# DUF234 domain-containing protein: a nanobody against a basic, mixed-chemistry site

The target is a DUF234 domain-containing protein from *Campylobacter*; the sequence used may be a single domain of it. The binder is a nanobody, a small single-domain antibody whose three variable loops (CDR1, CDR2 and CDR3) do most of the recognition.

The site poses a mixed problem. Target residues K50, K52, K126 and R128 make it strongly basic, while L51, F75, L109 and L131 offer greasy surface. Around them run loops, including N73–N74, Q106–N108 and E127–N129, with polar side chains and exposed backbone. A binder has to handle positive charge, bury hydrophobic surface and satisfy polar loops, all within one small footprint.

The structures and binding effects described here are computed predictions, not laboratory measurements. Residues are numbered sequentially along each chain, so nanobody positions do not follow a standard antibody scheme.

Target sequence: MRFFFYFIYPNLNLVAMKKHNELIEIIQENLEKYQSFTFELLCKEFLAKKLKVNQVYSFWNYYHEIDLYYHENNFCVLGEVKFKERKICKNILNTLKNKAKQLQIQPNLYVLFSKQGFSKELVLNKERNLLLYTLDDFDFLIKD

Starting nanobody sequence: EVQLVESGGGLVQAGGSLRLSCVASGITIKNHAMAWYRQPPGNERDWVATINRDKINYADSVKGRFTVSRDNAKNTLYLQMNSLEPEDTATYYCWDITHDIWGQGTLVTVSS

The two are predicted to dock like this:
């Protein structure tokens, strides 16, 4: 983790001047971004372990960004990570499918990671090649 | 209890054939997305094939030699392996992607 690099190093003037309240406010304002970045890294590690591959990547080009990407040897997986205070709905999956279509790829699996879980519609009508994970699933891996 | 149990592994000479079975209990696998993986000795587990409804994809190394099929009446996924090579030696695993559960594996050894 890079807590020092994200929060302390850019604000060394505040640390040196012992302005701790201002530093705390900066940390609080940026904490969600730091947590979201950390969550995305954990999701890549989790997914690599689940898929039995060495590494899962992010993909981006001029038009598209995909949080979780793996494509080797005819095995293709696309995924998204949302570290938000609301549940993921079907629109996120539909967006991911549209990206796959425009990139002319057919994923074997879709994967979604959510902080707050998933809508009832998405869970009850879950597509057969869709994997859904939350923070609770990370605890399962640690305990096993 | 939900389980996947692989069987049909064993020792076979190069050029031979084996059929692996993955029997599901506690769930019905009809129309599930499922996969076969294998782990060669001393190596990481590798993807072999995926089935999702009627669409089947194979790794390049097994295409044309391996065939996936499903028998809904027996709740069983099959991997027919033909023209086996020593490089196919591995523990073979079944994964029900839809239910996100793995089997324990069955060992296949291909001798020269």
């Amino acid at each position: 983790m890079r807590f020092f690099f994200y929060f302390i190093y850019p604000n060394l003037n505040l640390v040196a001047m012992k302005k701790h309240n201002e530093l705390i406010e900066i940390i609080q304002e940026n904490l969600e971004k730091y947590q979201s970045f950390t969550f995305e890294l954990l999701c890549k590690e989790f997914l690599a372990k689940k898929l039995k591959v060495n590494q899962v990547y992010s993909f981006w080009n001029y038009y598209h960004e995909i949080d979780l990407y793996y494509h080797e040897n005819n095995f293709c997986v696309l995924g998204e990570v949302k570290f938000k205070e609301r549940k993921i709905c079907k629109n996120i999956l539909n967006t991911l499918k549209n990206k796959a279509k425009q990139l002319q790829i057919q994923p074997n699996l879709y994967v979604l990671f959510s902080k707050q879980g998933f809508s009832k519609e998405l869970v009850l009508n879950k597509e057969r090649n869709l994997l859904l994970y939350t923070l609770d699933d990370f605890d399962f891996l640690i305990k096993d | 209890e939900v389980q996947l149990v692989e069987s049909g592994g064993g020792l076979v000479q190069a050029g031979g054939s084996l059929r692996l079975s993955c029997v599901a209990s506690g769930i019905t696998i009809k129309n599930h997305a499922m996969a076969w993986y294998r782990q060669p000795p001393g190596n990481e587990r590798d993807w072999v094939a995926t089935i999702n409804r009627d669409k089947i994809n194979y790794a390049d190394s097994v295409k044309g030699r391996f065939t996936v099929s499903r028998d809904n009446a027996k709740n069983t996924l099959y991997l027919q392996m033909n023209s086996l090579e020593p490089e196919d030696t591995a523990t073979y695993y079944c994964w029900d992607i839809t239910h996100d559960i793995w089997g324990q594996g069955t060992l296949v050894t291909v001798s020269s």

Each step below was tested on the parent, meaning the best design at that point.

## 1. I97→M

The I97→M mutation was predicted to hurt binding, by a large margin. I97 sits in CDR3, where it packed against target residues L109 and L131. The model gave no trustworthy placement for M97, so its new contacts are unknown. Methionine is also hydrophobic, but it is longer and more flexible than the branched isoleucine, and may fill this greasy spot less well. The parent kept I97.

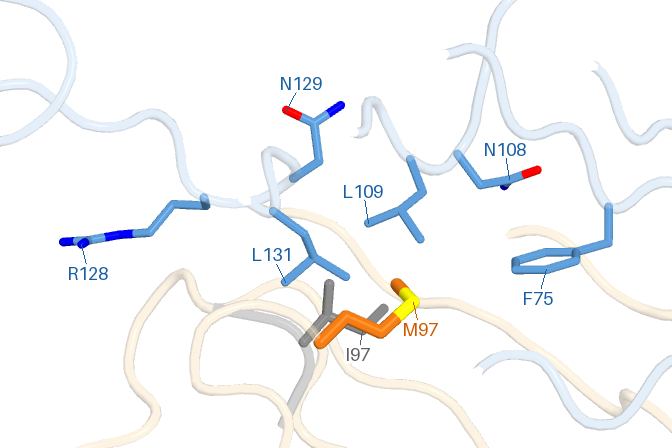
Close-up of I97→M, with the old side chain in gray, the new one in orange and target residues, including L109 and L131, in blue. Here and below, any dashes link polar atoms that lie close in one sampled model; some don't hold up in repeat predictions, and the text doesn't count them.

## 2. D100→S

D100→S, binder against the target: a large predicted regression from the parent. D100, also in CDR3, made a salt bridge with the target's K50, hydrogen-bonded to Y133 and packed on K50, L131 and Y133. S100 could not be placed with confidence. Serine is polar but uncharged and smaller, so it cannot replace the salt bridge, which probably accounts for at least part of the loss. D100 stayed.

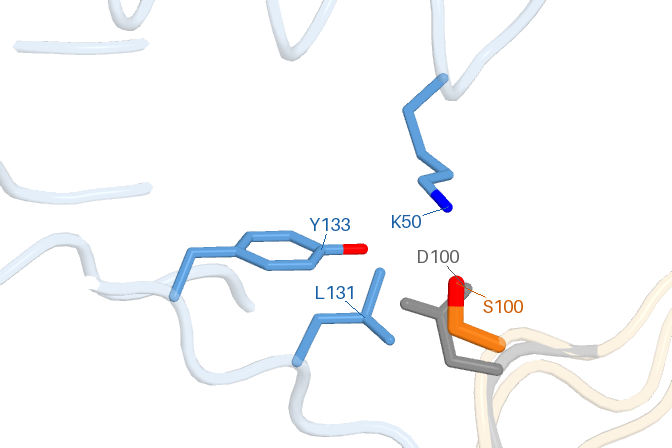
Close-up of D100→S laid onto the parent's pose, with target residues K50, L131 and Y133.

## 3. R53→G

It would seem that R53→G leaves affinity for the target higher, as a prediction. R53, in CDR2, held its positive charge close to another one, the target's R128. G53 has no side chain and made no steady contact with the target. The likely gain is relief from repulsion between like charges: here, removing a side chain appeared to do more good than keeping it. The mutation was carried forward, and G53 became part of the parent.

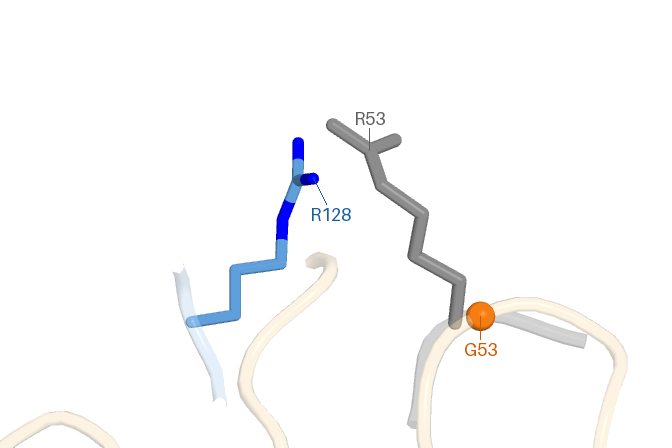
Close-up of R53→G beside target residue R128.

## 4. A33→V

The A33→V mutation was predicted to hurt binding. A33 lies in CDR1 and packed on the target's R128 and N129. V33 kept both contacts, but the neighboring binder residue N52 lost its packing on N129. Valine is bulkier than alanine, and the extra volume may have disturbed the fit nearby. The parent was unchanged.

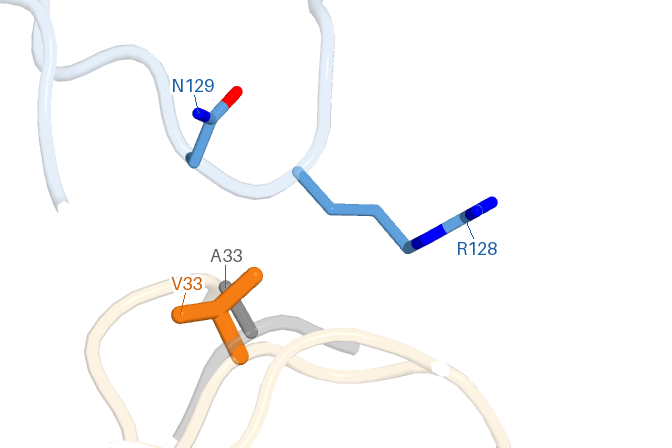
Close-up of A33→V, with target residues R128 and N129.

## 5. N52→K

N52→K, binder against the target: a large predicted regression from the parent. N52, in CDR2, packed on the target's N129, close to R128. The modelled position of K52 was too uncertain to describe its contacts. The mutation does, however, put a positive charge into a neighborhood that already contains a target arginine, so repulsion is a reasonable suspect. N52 was retained.

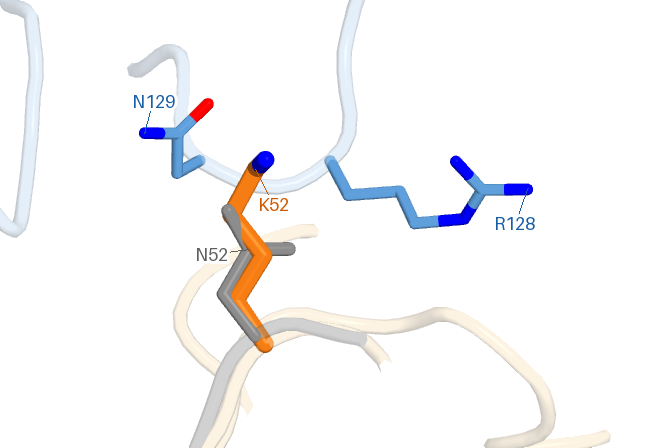
Close-up of N52→K laid onto the parent's pose, with target residues R128 and N129.

## 6. T98→I

It would seem that T98→I leaves affinity for the target much lower, according to the prediction. T98 is in CDR3. Its backbone hydrogen-bonded to the target's K126, while its side chain hydrogen-bonded to the backbone of R128 and packed on that residue. No reliable pose emerged for I98. Isoleucine's side chain cannot hydrogen-bond, so the side-chain link to R128 would be lost, a plausible cause of the drop. T98 remained in the parent.

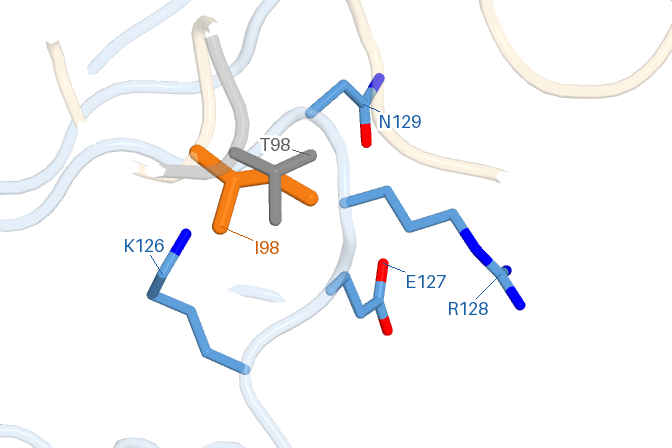
Close-up of T98→I laid onto the parent's pose, with target residues K126, E127, R128 and N129.

## 7. D100→N

The D100→N mutation was predicted to hurt binding badly. In the parent, D100 still formed its salt bridge with the target's K50, packed on L131 and hydrogen-bonded to Y133. N100 had no dependable placement. Asparagine is nearly the same size as aspartate and is still polar, but it carries no charge. That makes this a sharper comparison than serine, and it points to the negative charge opposite K50 as the feature that matters. D100 was kept.

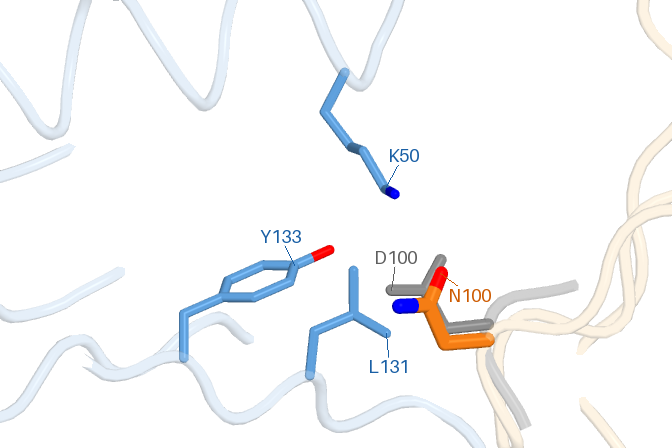
Close-up of D100→N, with target residues K50, L131 and Y133.

## 8. H32→D

H32→D, binder against the target: no real change from the parent in the prediction. H32, in CDR1, made only marginal contact with the target's R128. D32 formed a salt bridge with it, as its negative charge would allow. Two contacts disappeared elsewhere: the backbone hydrogen bond from N31 to R128, and the packing of D100 on L131. Those losses may have offset the new attraction. The mutation was not carried forward.

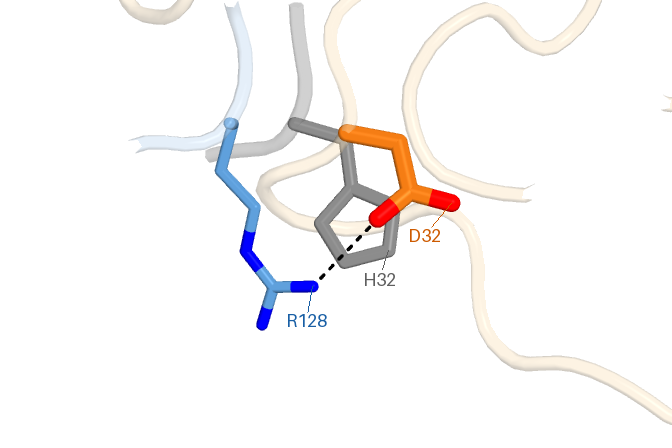
Close-up of H32→D beside target residue R128.

## 9. D100→T

It would seem that D100→T leaves predicted affinity for the target far lower. D100 had the same roles as before: a salt bridge with the target's K50, packing on L131 and a hydrogen bond to Y133. The model could not settle T100 into a credible position. Threonine can hydrogen-bond but has no charge, so it shares with serine and asparagine the inability to pair ionically with K50. The parent retained D100.

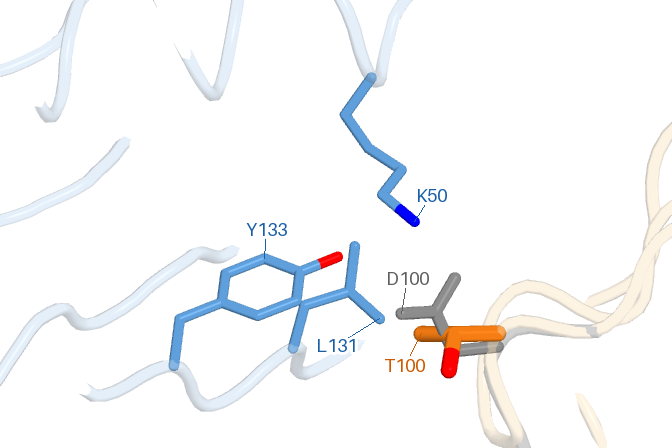
Close-up of D100→T laid onto the parent's pose, with target residues K50, L131 and Y133.

## 10. K55→Q

The K55→Q mutation was predicted to help binding. K55, in CDR2, had little more than a glancing contact with the target's Q106. Q55 packed on Q106 properly, although N31 of the binder lost its packing on R128. Glutamine's uncharged amide may suit this polar loop better than a lysine, which also adds positive charge to a basic site. Q55 entered the parent alongside G53.

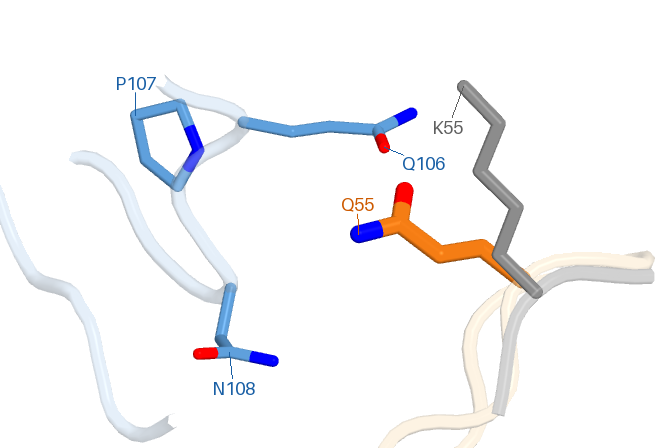
Close-up of K55→Q, with target residues Q106, P107 and N108.

## 11. T98→N

T98→N, binder against the target: a large predicted regression from the parent. The T98 side chain had hydrogen-bonded to the backbone of the target's R128 and packed on that residue. N98 was left with only slight contact with K126 and R128. Elsewhere, Q55 gained a hydrogen bond to the backbone of P107 and N57 packed on N108, but W95 lost its packing on L109 and L131, and D100 lost L131. Asparagine is polar too, so polarity alone is evidently not enough here; its different size and shape may be what displaced the loop. T98 stayed.

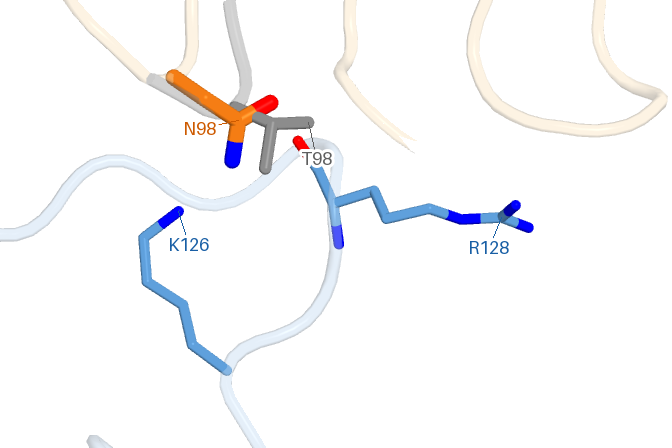
Close-up of T98→N, with target residues K126 and R128.

## 12. H32→N + N52→Y

It would seem that H32→N + N52→Y leaves affinity for the target higher, as modelled. In CDR1, H32 had barely reached the target's R128, whereas N32 hydrogen-bonded to it. In CDR2, N52 had packed only on N129, whereas Y52 packed on both R128 and N129. Q55 also gained hydrogen bonds to the backbone of Q106 and P107. In exchange, A33 lost R128, R45 lost K52 and W95 lost L109. Tyrosine's larger aromatic surface could plausibly cover more of this loop, but the two mutations were made together and their shares cannot be separated. Both joined the parent.

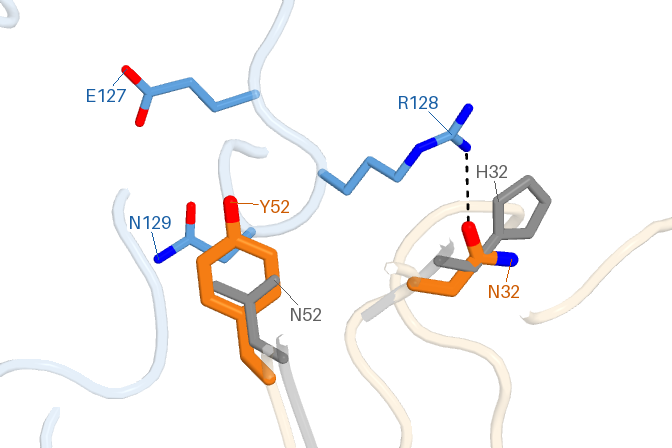
Close-up of H32→N + N52→Y, with target residues E127, R128 and N129.

## 13. Q55→T

The Q55→T mutation was predicted to hurt binding. The Q55 side chain had hydrogen-bonded to the backbone of the target's Q106 and P107 and to the Q106 side chain, as well as packing on Q106. T55 held no steady contact with the target; the only gain was R45 packing on K52. Threonine is shorter and lacks glutamine's amide, so it probably cannot reach the same partners. Q55 was retained.

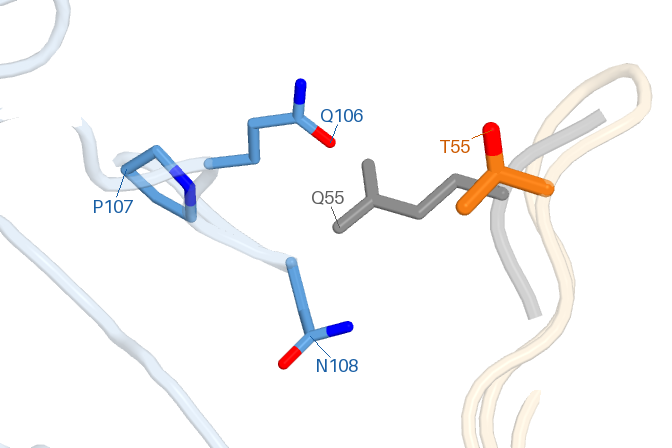
Close-up of Q55→T, with target residues Q106, P107 and N108.

## 14. Y58→W

Y58→W, binder against the target: a predicted regression from the parent. Y58, at the end of CDR2, contacted the target through a backbone hydrogen bond to N74. W58 kept that bond, and N57 even gained packing on the target's N108. The listed contacts therefore do not explain the decline. Tryptophan is bulkier than tyrosine, but any strain it caused is not visible in them. Y58 stayed.

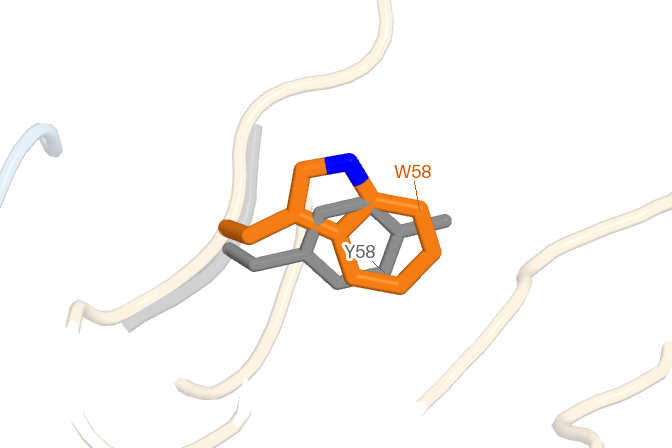
Close-up of Y58→W, where no target residue lies close enough to be drawn.

## 15. Y52→D + Q55→T

It would seem that Y52→D + Q55→T leaves predicted affinity for the target much lower. Y52 had packed on the target's R128 and N129; D52 instead made a salt bridge with R128. T55 again gave up all the Q55 contacts with Q106 and P107. N31 regained its backbone hydrogen bond to R128, R45 packed on K52 and W95 on L131, while N32 lost its hydrogen bond to R128 and T50 its packing on N108. Since Q55→T was unfavorable alone, it probably contributed here. The effect of D52 was not isolated, but its new salt bridge evidently did not rescue the pair. The parent was unchanged.

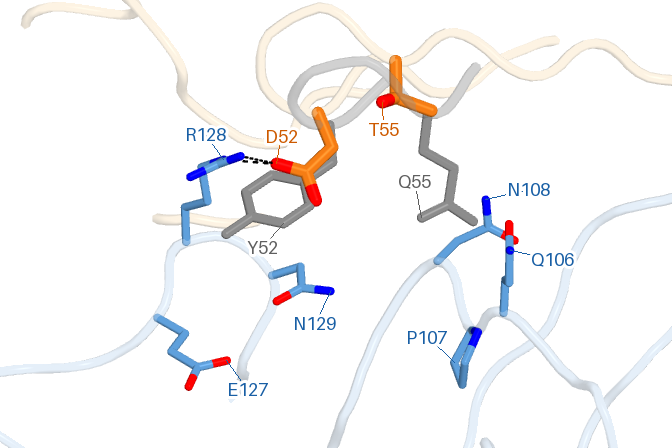
Close-up of Y52→D + Q55→T, with target residues Q106, P107, N108, E127, R128 and N129.

## 16. A33→V

The A33→V mutation, now tried on the newer parent, was predicted to be neutral for binding. A33 packed on the target's N129; V33 kept that contact and added L109. In the earlier test of this mutation, N52 lost its contact with N129, but position 52 was now tyrosine. The changed surroundings may explain why the added bulk was better tolerated, though the extra hydrophobic contact brought no clear benefit. A33 was kept.

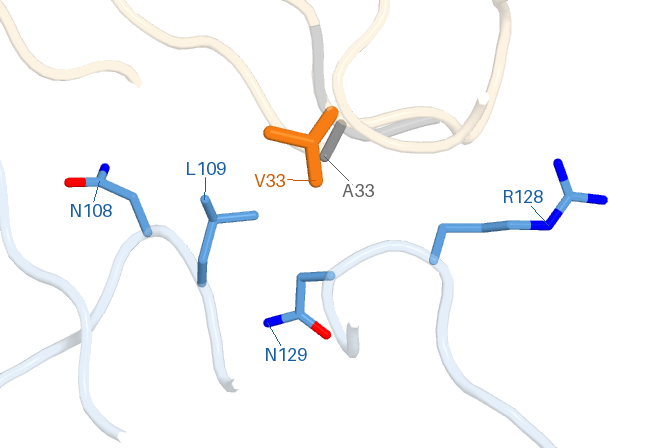
Close-up of A33→V, with target residues N108, L109, R128 and N129.

## 17. Y52→H

Y52→H, binder against the target: about level with the parent in the prediction. Y52 had packed on the target's R128 and N129, and H52 held on to N129 alone. Histidine is smaller but still aromatic and polar, which may be enough at this position. Losing the R128 contact had no clear cost. The parent kept Y52.

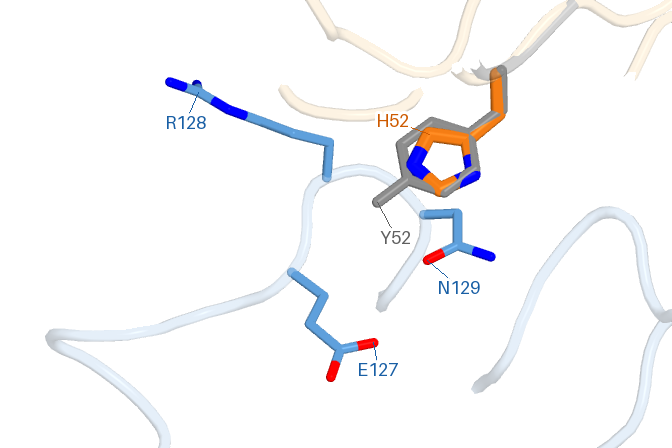
Close-up of Y52→H, with target residues E127, R128 and N129.

## 18. T98→Q + D100→Y

It would seem that T98→Q + D100→Y leaves affinity for the target far lower, as computed. The T98 side chain had hydrogen-bonded to the backbone of the target's R128 and packed on it, while D100 held its salt bridge with K50. Neither Q98 nor Y100 received a believable pose. Tyrosine lacks aspartate's negative charge, so the pairing with K50 was probably lost, but the pair does not show how much each mutation cost. Neither was carried forward.

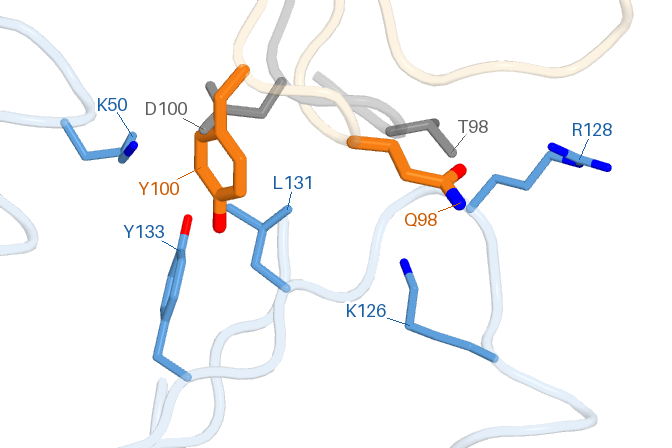
Close-up of T98→Q + D100→Y laid onto the parent's pose, with target residues K50, K126, R128, L131 and Y133.

## The final design

The best design overall was the parent that emerged from step 12. It carries H32→N, N52→Y, R53→G and K55→Q, and its predicted binding is far better than that of the starting nanobody. The model is confident in the interface, but whether the protein really binds is unknown.

Final nanobody sequence: EVQLVESGGGLVQAGGSLRLSCVASGITIKNNAMAWYRQPPGNERDWVATIYGDQINYADSVKGRFTVSRDNAKNTLYLQMNSLEPEDTATYYCWDITHDIWGQGTLVTVSS

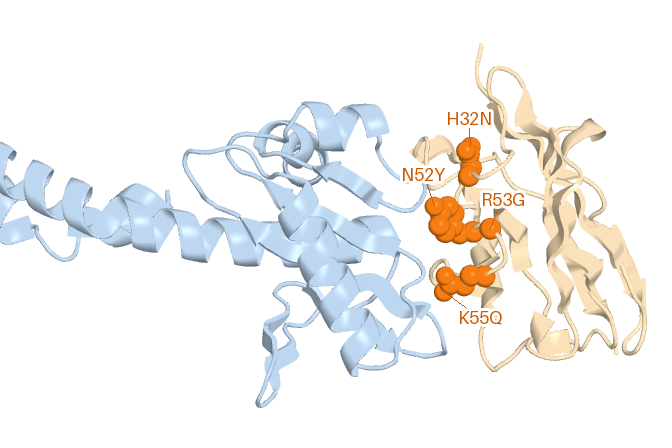
The whole final complex, with the target in pale blue, the binder in pale orange and the side chains that differ from the start as orange spheres.

## What this target wants from a binder

The predictions favor a CDR3 that is left largely alone. Position 100 wants a negative charge facing the target's K50: serine, asparagine and threonine each fared far worse than aspartate, and the pair containing tyrosine failed too. Position 98 favors threonine, whose side chain hydrogen-bonds to the R128 backbone. Neither a greasy isoleucine nor a polar asparagine could stand in for it. Position 97 favors isoleucine against L109 and L131, with methionine the only alternative tried.

CDR2 offers more room for improvement. Near R128, the predictions favor avoiding added positive charge: losing R53 helped, and introducing K52 hurt. Position 52 accepts tyrosine or histidine about equally, although the gain on introducing tyrosine was shared with H32→N. Position 55 favors glutamine, which can reach the Q106–P107 loop; lysine and threonine both did worse. Position 58 favors tyrosine over tryptophan, for reasons the contacts do not show.

CDR1 looks more forgiving. Valine at position 33 was unfavorable in one background and neutral in another, so small alanine is the safer choice. At position 32, a new salt bridge to R128 brought no net gain, a reminder that one added contact can be offset by losses elsewhere.

Other binder residues also carry the modelled interface, notably W95 on K50 and L51, W47 on N74 and F75, and D60 with N73 and N74. None of them was varied, so their importance remains an inference from contacts alone.